Student: The target is the PrcB C-terminal domain-containing protein from Eubacteriales.

Target sequence: MTAVLGALLLTGCGLLSKENVKLRDLDFTVLSEEKIPEELKTVIAEKGTEPFQLTYSDNQNLYISIGYGEQKTGGYSIAVDALYLTDNAIHVSTSLLGSDITGQKEGAGKPSTPYIVLKTELLDKTVLYD

Starting minibinder: QRLRADDESARVLLEIEPTSTTSREFARRAREEFPDAEVRLLVYPDQNGRIRFTLRIYRDGELLYTFVMDGNTLVFTRADGSSETFTSRLR

Predicted starting complex, target first:
Amino acid sequence: MTAVLGALLLTGCGLLSKENVKLRDLDFTVLSEEKIPEELKTVIAEKGTEPFQLTYSDNQNLYISIGYGEQKTGGYSIAVDALYLTDNAIHVSTSLLGSDITGQKEGAGKPSTPYIVLKTELLDKTVLYD
Amino acid sequence: QRLRADDESARVLLEIEPTSTTSREFARRAREEFPDAEVRLLVYPDQNGRIRFTLRIYRDGELLYTFVMDGNTLVFTRADGSSETFTSRLR
């Protein structure tokens, strides 16, 4: 029972590597406010100070929008860390980048509600926010 | 007469069981039933598996139908503002 288990443990390691594999990165555009579809823009406005994750599509494009909710200051930016496809889903990841640039400048005390909208190809896949 | 044909197509979507249909599948079916229209889909992700989306069907810039799915409830609204509510009780 015990002496042969060492070999079985080595066999088990291969099974741990069976996760969804990235197929490819997706091309995308970060949209300025005037290019956001009106229906999506309305829902974003309704979120007010709340964080949000919303997907919107028409017959041509998929839009992925991520809001971080109210921040105490302005001067934040949002980086897109990943946008990629697997067999099962589209994966998106973003980061909110710090306010230390604005914290040293006068006028940085106004609250902000940073958000980003990505436009990418329309795929028949669920969007997962990592 | 055209409105009747459109209503028959919209009613095909109402036969979809809400608890077994993803927003993606609902939109695909809508595009099949209205090949001359634009289907616009808004999805709210829910960590509890609760389905929440709004689907609108436009033809030549005019809104024909709105479908709002929230959990097991589907609200169907026509261009004239009349609406019907359907609730699935999955067992």

Tutor: Every structure and binding outcome here is predicted rather than measured.

Student: What does Arg31Asp, in the binder's second helix, do?

Tutor: It is predicted to bind far worse. Arg31 hydrogen-bonds to the target's Asn59 and the backbone of Asp58. With aspartate, the binder adopts a different pose, where Asp31 meets target Ser32 and Lys35. A short acidic side chain probably cannot replace arginine's long reach and hydrogen-bond donors. The starting design remains the baseline.

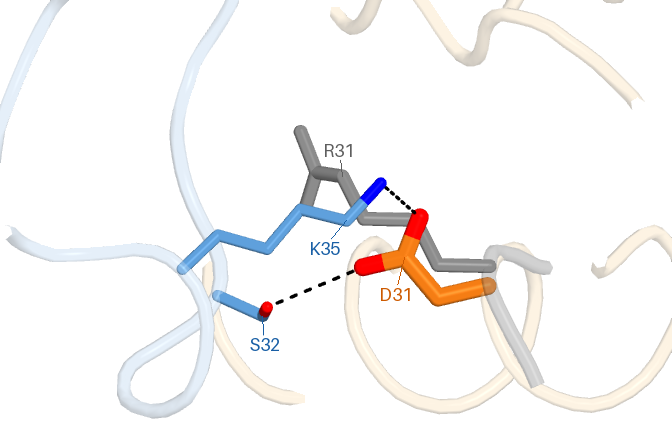
Arg31Asp, with the old binder overlaid on the new pose, shows the old side chain in gray, the new in orange, and target Ser32 and Lys35 in blue. Here and below, any dashes link polar atoms that lie close in one sampled model; a bond that most other predictions lack is treated as absent in the text.

Student: What about Glu38Lys, in the first strand?

Tutor: Predicted affinity falls sharply. Glu38 lies against the target's Asp58 and Asn59, so lysine might seem a good way to turn repulsion from Asp58 into attraction. Yet this design yields no reliable pose, and the contacts cannot tell us why.

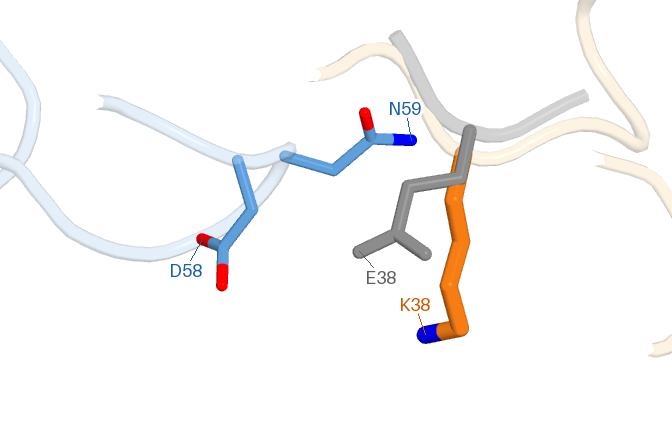
Glu38Lys is shown with target Asp58 and Asn59.

Student: And Leu42Ala, further along that strand?

Tutor: It underperforms badly in silico. Leu42 rests against the target's Val43 and Tyr56, whereas alanine only grazes Thr55 and Tyr56. The likely cost is lost hydrophobic contact, since a methyl group cannot cover the surface that leucine does.

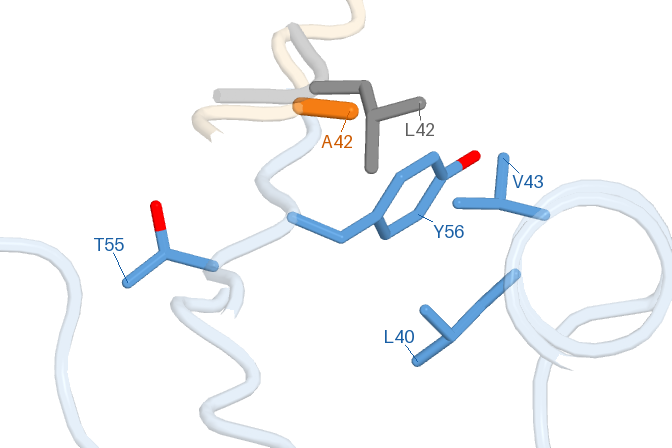
Leu42Ala appears with target Leu40, Val43, Thr55 and Tyr56.

Student: How does Tyr44Glu, at the end of the same strand, fare?

Tutor: It is predicted to bind better, and becomes the baseline. Tyrosine lies against the target's Val43 and Leu54. Glutamate keeps the Leu54 contact and forms a salt bridge with target Lys47. The gain could come from that charge pair or from removing a bulky ring, and this design alone cannot separate the two.

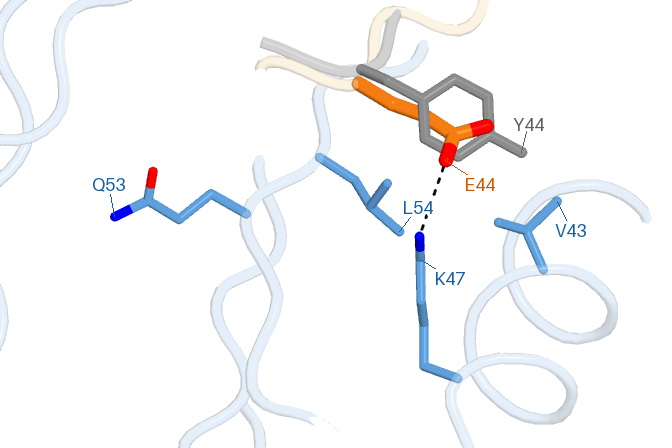
Tyr44Glu is drawn with target Val43, Lys47, Gln53 and Leu54.

Student: What happens with Arg56Val, in the second strand?

Tutor: Predicted binding is much weaker. Arg56 forms a salt bridge with Glu39, on a target helix, while valine makes no lasting contact with the target. The missing bridge need not be the whole cause, though. Valine is also much smaller, and may leave this part of the binder poorly filled.

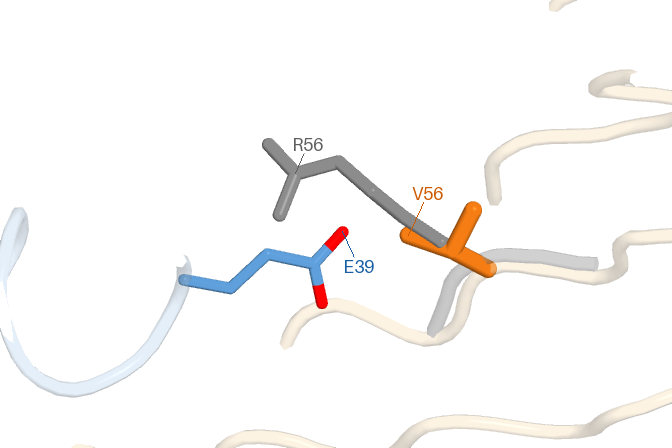
Arg56Val is shown with target Glu39.

Student: And Arg24Glu, in the second helix?

Tutor: Predicted affinity rises, so this change joins Tyr44Glu in the baseline. Arg24 forms a salt bridge with target Asp124, touches Lys125 and hydrogen-bonds to Thr126. Glutamate gives up the bridge but lies along the same loop and keeps the hydrogen bond. Meanwhile, the binder's Arg31 replaces its Arg28 as a partner for Asp124. Perhaps glutamate suits the nearby positive Lys125 while another arginine serves Asp124, although no salt bridge to Lys125 appears.

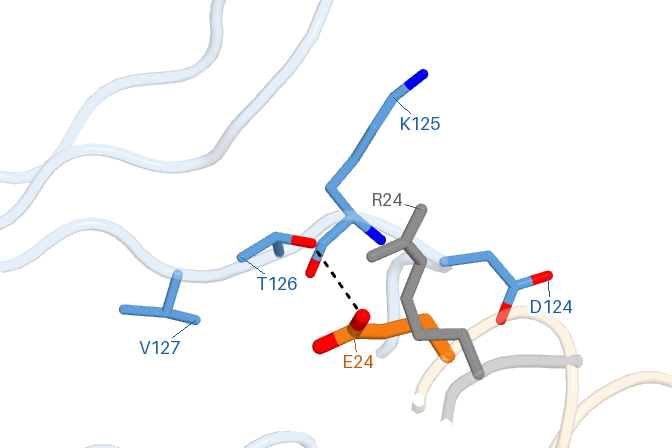
Arg24Glu appears with target Asp124, Lys125, Thr126 and Val127.

Student: What does Arg4Tyr, in a loop near the binder's N-terminus, do?

Tutor: Predicted binding is about the same. Neither side chain has a stable contact with the target, so trading a charge for an aromatic ring here seems to matter little. The baseline keeps Arg4.

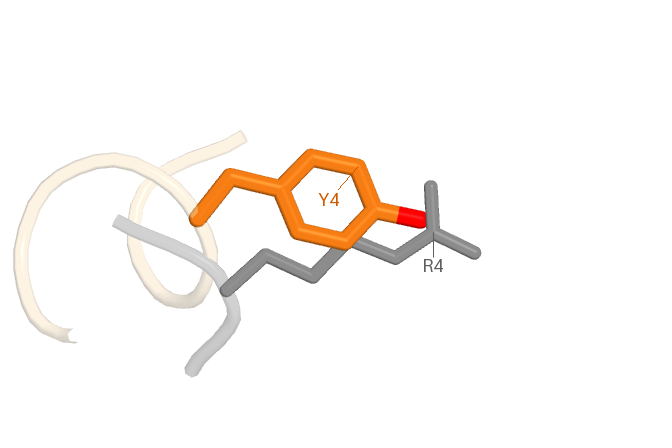
Arg4Tyr is shown with no target residue near enough to draw.

Student: How about Glu15Arg, in the first helix?

Tutor: It performs much like the baseline in silico, and is not carried forward. Neither glutamate nor arginine engages the target consistently, which probably explains why even a charge reversal is tolerated.

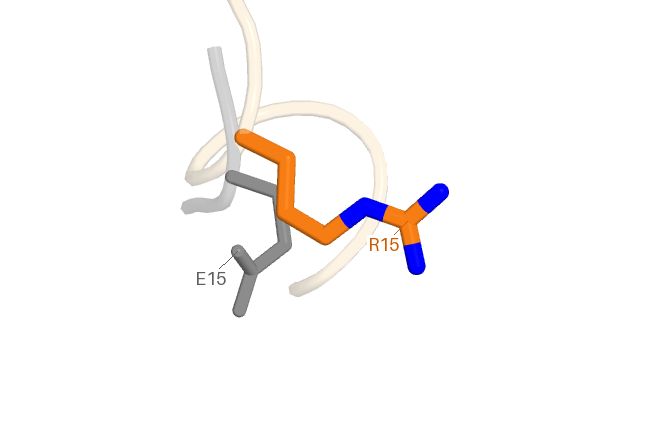
Glu15Arg is pictured without target residues, as none lies close enough.

Student: What comes of Glu38Pro, back in the first strand?

Tutor: It is predicted to diminish binding. Glutamate's contact with target Asp58 gives way to a faint touch on Asn59. The binder's Arg31 trades its Asp124 salt bridge for a hydrogen bond to target Ser57, and its Tyr58 stops leaning on target Glu39. Proline restricts the backbone and lacks an amide hydrogen, so it may distort a strand that pairs with the target through its backbone.

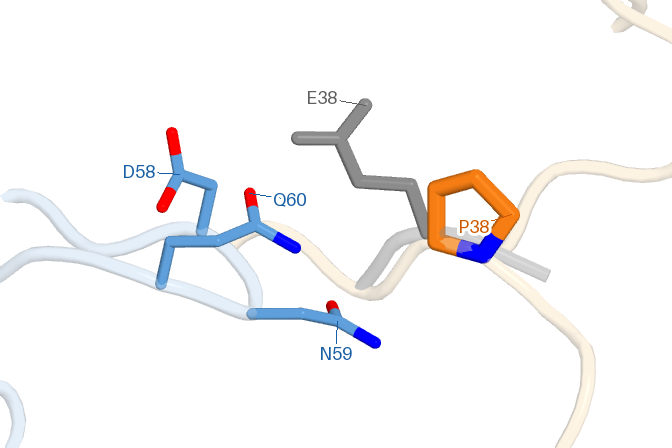
Glu38Pro is drawn with target Asp58, Asn59 and Gln60.

Student: And Pro18Glu, in the first helix?

Tutor: This design outperforms the baseline in silico and takes its place. Neither residue holds a contact with the target, so the effect looks indirect. The binder's Arg28 regains its salt bridge with target Asp124, while Arg31 leaves Asp124 to hydrogen-bond with Ser57 and rest against Asn59. Binder Tyr58 also loses its close fit against target Glu39. Removing a proline may let the helix settle differently, but the contacts do not establish that.

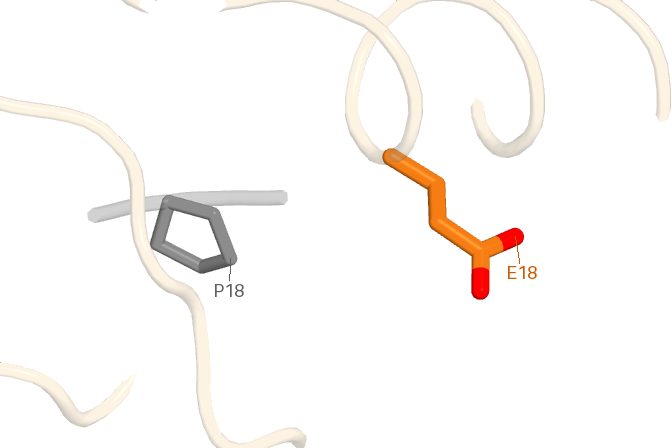
Pro18Glu is shown with the old binder overlaid on the new pose and no target residue near enough to draw.

Student: With Pro18Glu/Arg24Glu/Tyr44Glu as the baseline, what does Arg40Glu do?

Tutor: Predicted affinity falls steeply. Arg40, in the first strand, forms a salt bridge with target Glu39 and lies against Tyr56. Glutamate keeps neither contact, and the binder shifts to another pose. Placing a negative charge by Glu39 plausibly turns attraction into repulsion.

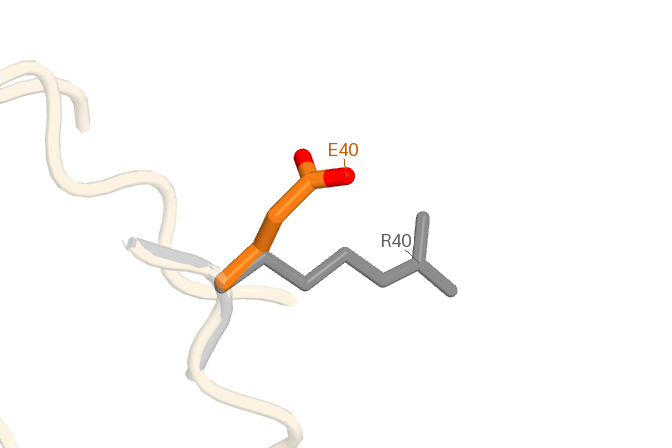
Arg40Glu appears with the old binder superimposed on the new pose and no target residue within drawing range.

Student: What about Glu44Thr?

Tutor: Predicted affinity is essentially unchanged, so Glu44 stays. Threonine still touches target Leu54 but has no salt bridge with Lys47, which suggests the bridge is dispensable. The earlier gain may owe more to removing tyrosine's bulk, or threonine's preference for strands may make up for the lost charge pair.

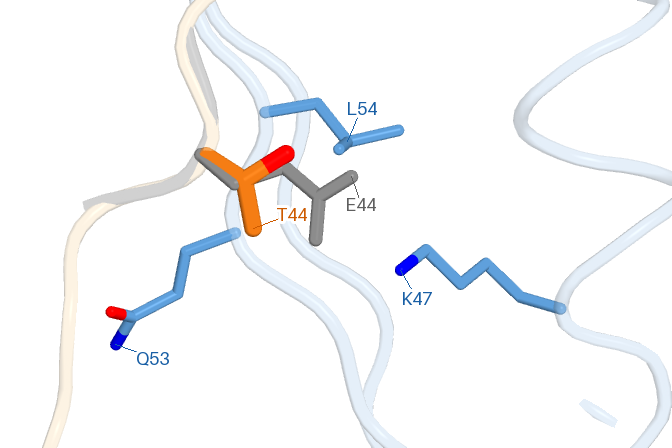
Glu44Thr is shown with target Lys47, Gln53 and Leu54.

Student: How does Tyr58Phe, in the second strand, fare?

Tutor: It is predicted to bind about as well, and the baseline keeps tyrosine. Removing the hydroxyl removes a hydrogen bond to target Glu39, and phenylalanine finds no regular partner on the target. That bond seems to add little, perhaps because the binder's Arg40 and Arg56 also engage Glu39.

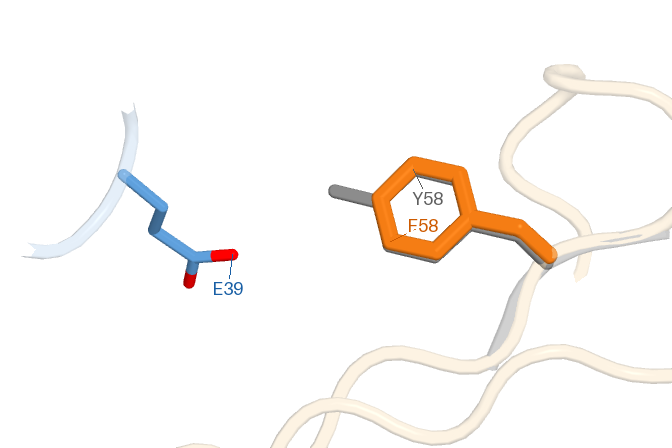
Tyr58Phe is drawn with target Glu39.

Student: And Arg56Ile?

Tutor: Predicted binding holds level, and Arg56 stays. Isoleucine loses the salt bridge and only brushes target Glu39, but the binder's Tyr58 now presses against Glu39 and its Arg40 against target Asp58. So the bridge is not essential here. Isoleucine's extra bulk may explain why it fares so differently from valine, but the baseline has also gained Pro18Glu/Arg24Glu since then, so the comparison is not clean.

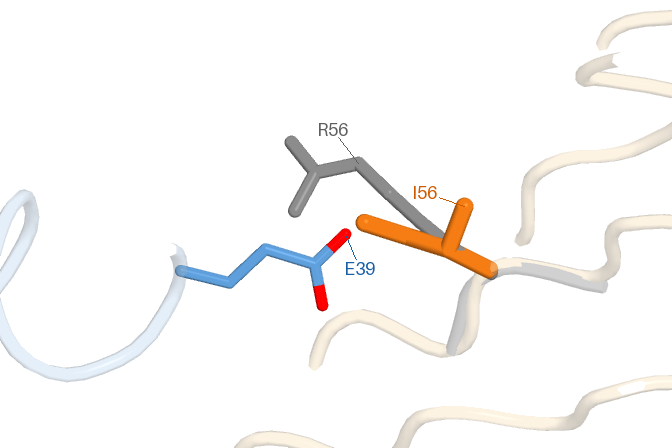
Arg56Ile appears with target Glu39.

Student: What does Glu38Leu do?

Tutor: It roughly matches the baseline in silico and is not kept. Glu38 sits near the like charge of target Asp58, touches Asn59 and hydrogen-bonds to that residue's backbone. Leucine simply rests against Asn59. Relief from repulsion may offset the lost hydrogen bond, or neither may matter much.

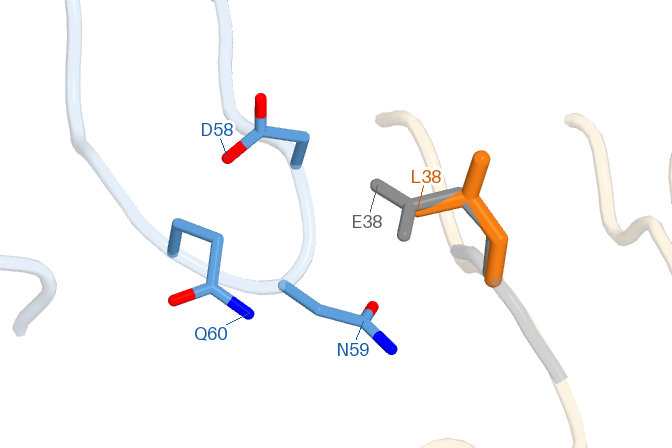
Glu38Leu is shown with target Asp58, Asn59 and Gln60.

Student: How about Arg31Leu?

Tutor: It is predicted to diminish binding greatly. In this baseline, Arg31 hydrogen-bonds to the target's Ser57, Asn59 and Asp58 backbone, and also touches Leu122. Leucine retains only a contact with Asn59. Binder Glu38 loses its hydrogen bond too, and new contacts from binder Glu25 to target Asp124 and binder Arg40 to target Asp58 evidently do not compensate. Taken with Arg31Asp, this points to a need for arginine's reach and hydrogen bonding.

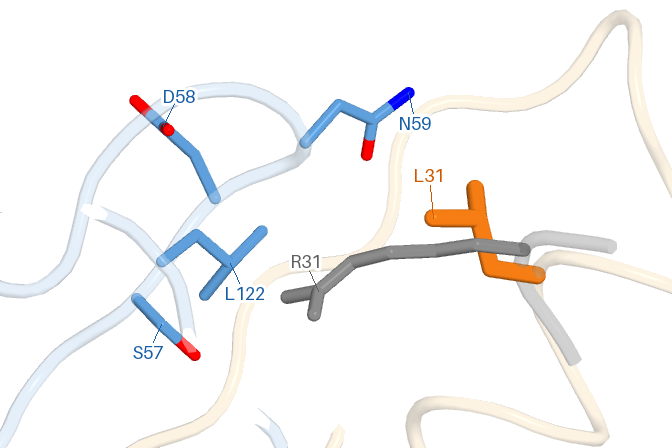
Arg31Leu is drawn with target Ser57, Asp58, Asn59 and Leu122.

Student: And Glu38Asp?

Tutor: Predicted affinity hardly moves, so the baseline stands. The shorter aspartate only skims target Asp58 and Asn59 and lacks glutamate's hydrogen bond to the Asn59 backbone. As with leucine, that bond appears optional.

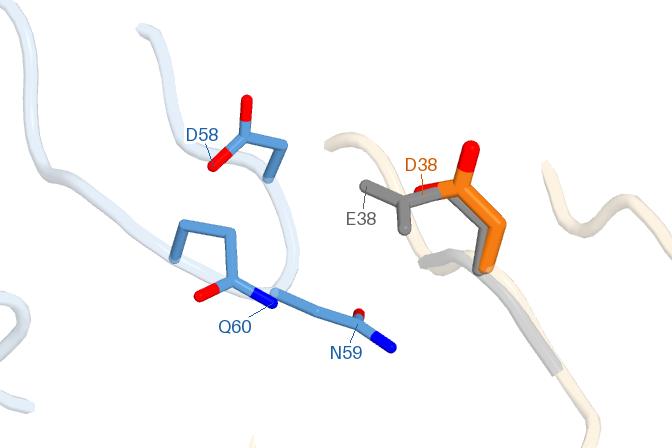
Glu38Asp appears with target Asp58, Asn59 and Gln60.

Student: Which design is best overall?

Tutor: Pro18Glu/Arg24Glu/Tyr44Glu, which is predicted to bind far better than the starting design and has a confidently modelled interface.

Final sequence: QRLRADDESARVLLEIEETSTTSEEFARRAREEFPDAEVRLLVEPDQNGRIRFTLRIYRDGELLYTFVMDGNTLVFTRADGSSETFTSRLR

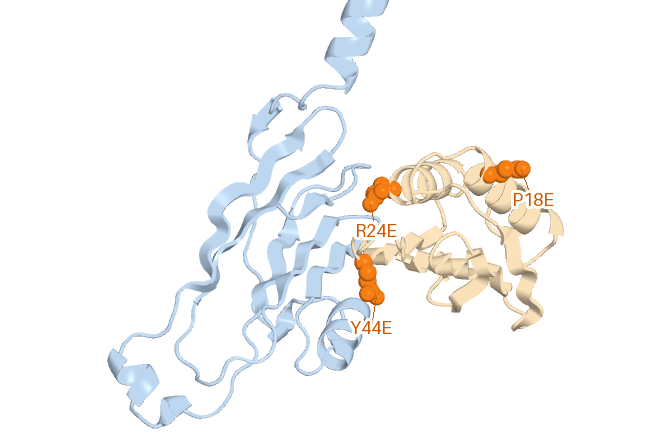
The whole final complex shows the target in pale blue and the binder in pale orange, with the Pro18Glu/Arg24Glu/Tyr44Glu side chains as orange spheres.

Student: So what does this target want from a binder?

Tutor: The predictions favor a strand that pairs with the target's own. The backbones of binder Leu41 and Val43 bond to those of target Ser57 and Thr55, while binder Ala37 and Val39 use their backbones to hold target Asn59. Around that pairing, they favor a sizeable hydrophobic side chain at binder position 42, against target Val43, Leu54 and Tyr56. They also favor arginine at 40, facing target Glu39, and arginine at 31, reaching target Ser57 through Asn59.

At binder position 44, glutamate is preferred to tyrosine, and threonine serves about as well. Glutamate is also favored at 24, beside the target's Asp124 to Thr126 loop, and in place of the helical proline at 18. Binder position 38 accepts glutamate, aspartate or leucine, 56 accepts arginine or isoleucine, and 58 can do without its hydroxyl.

The predictions argue against aspartate or leucine at 31, lysine or proline at 38, glutamate at 40, alanine at 42 and, at least in the earlier baseline, valine at 56.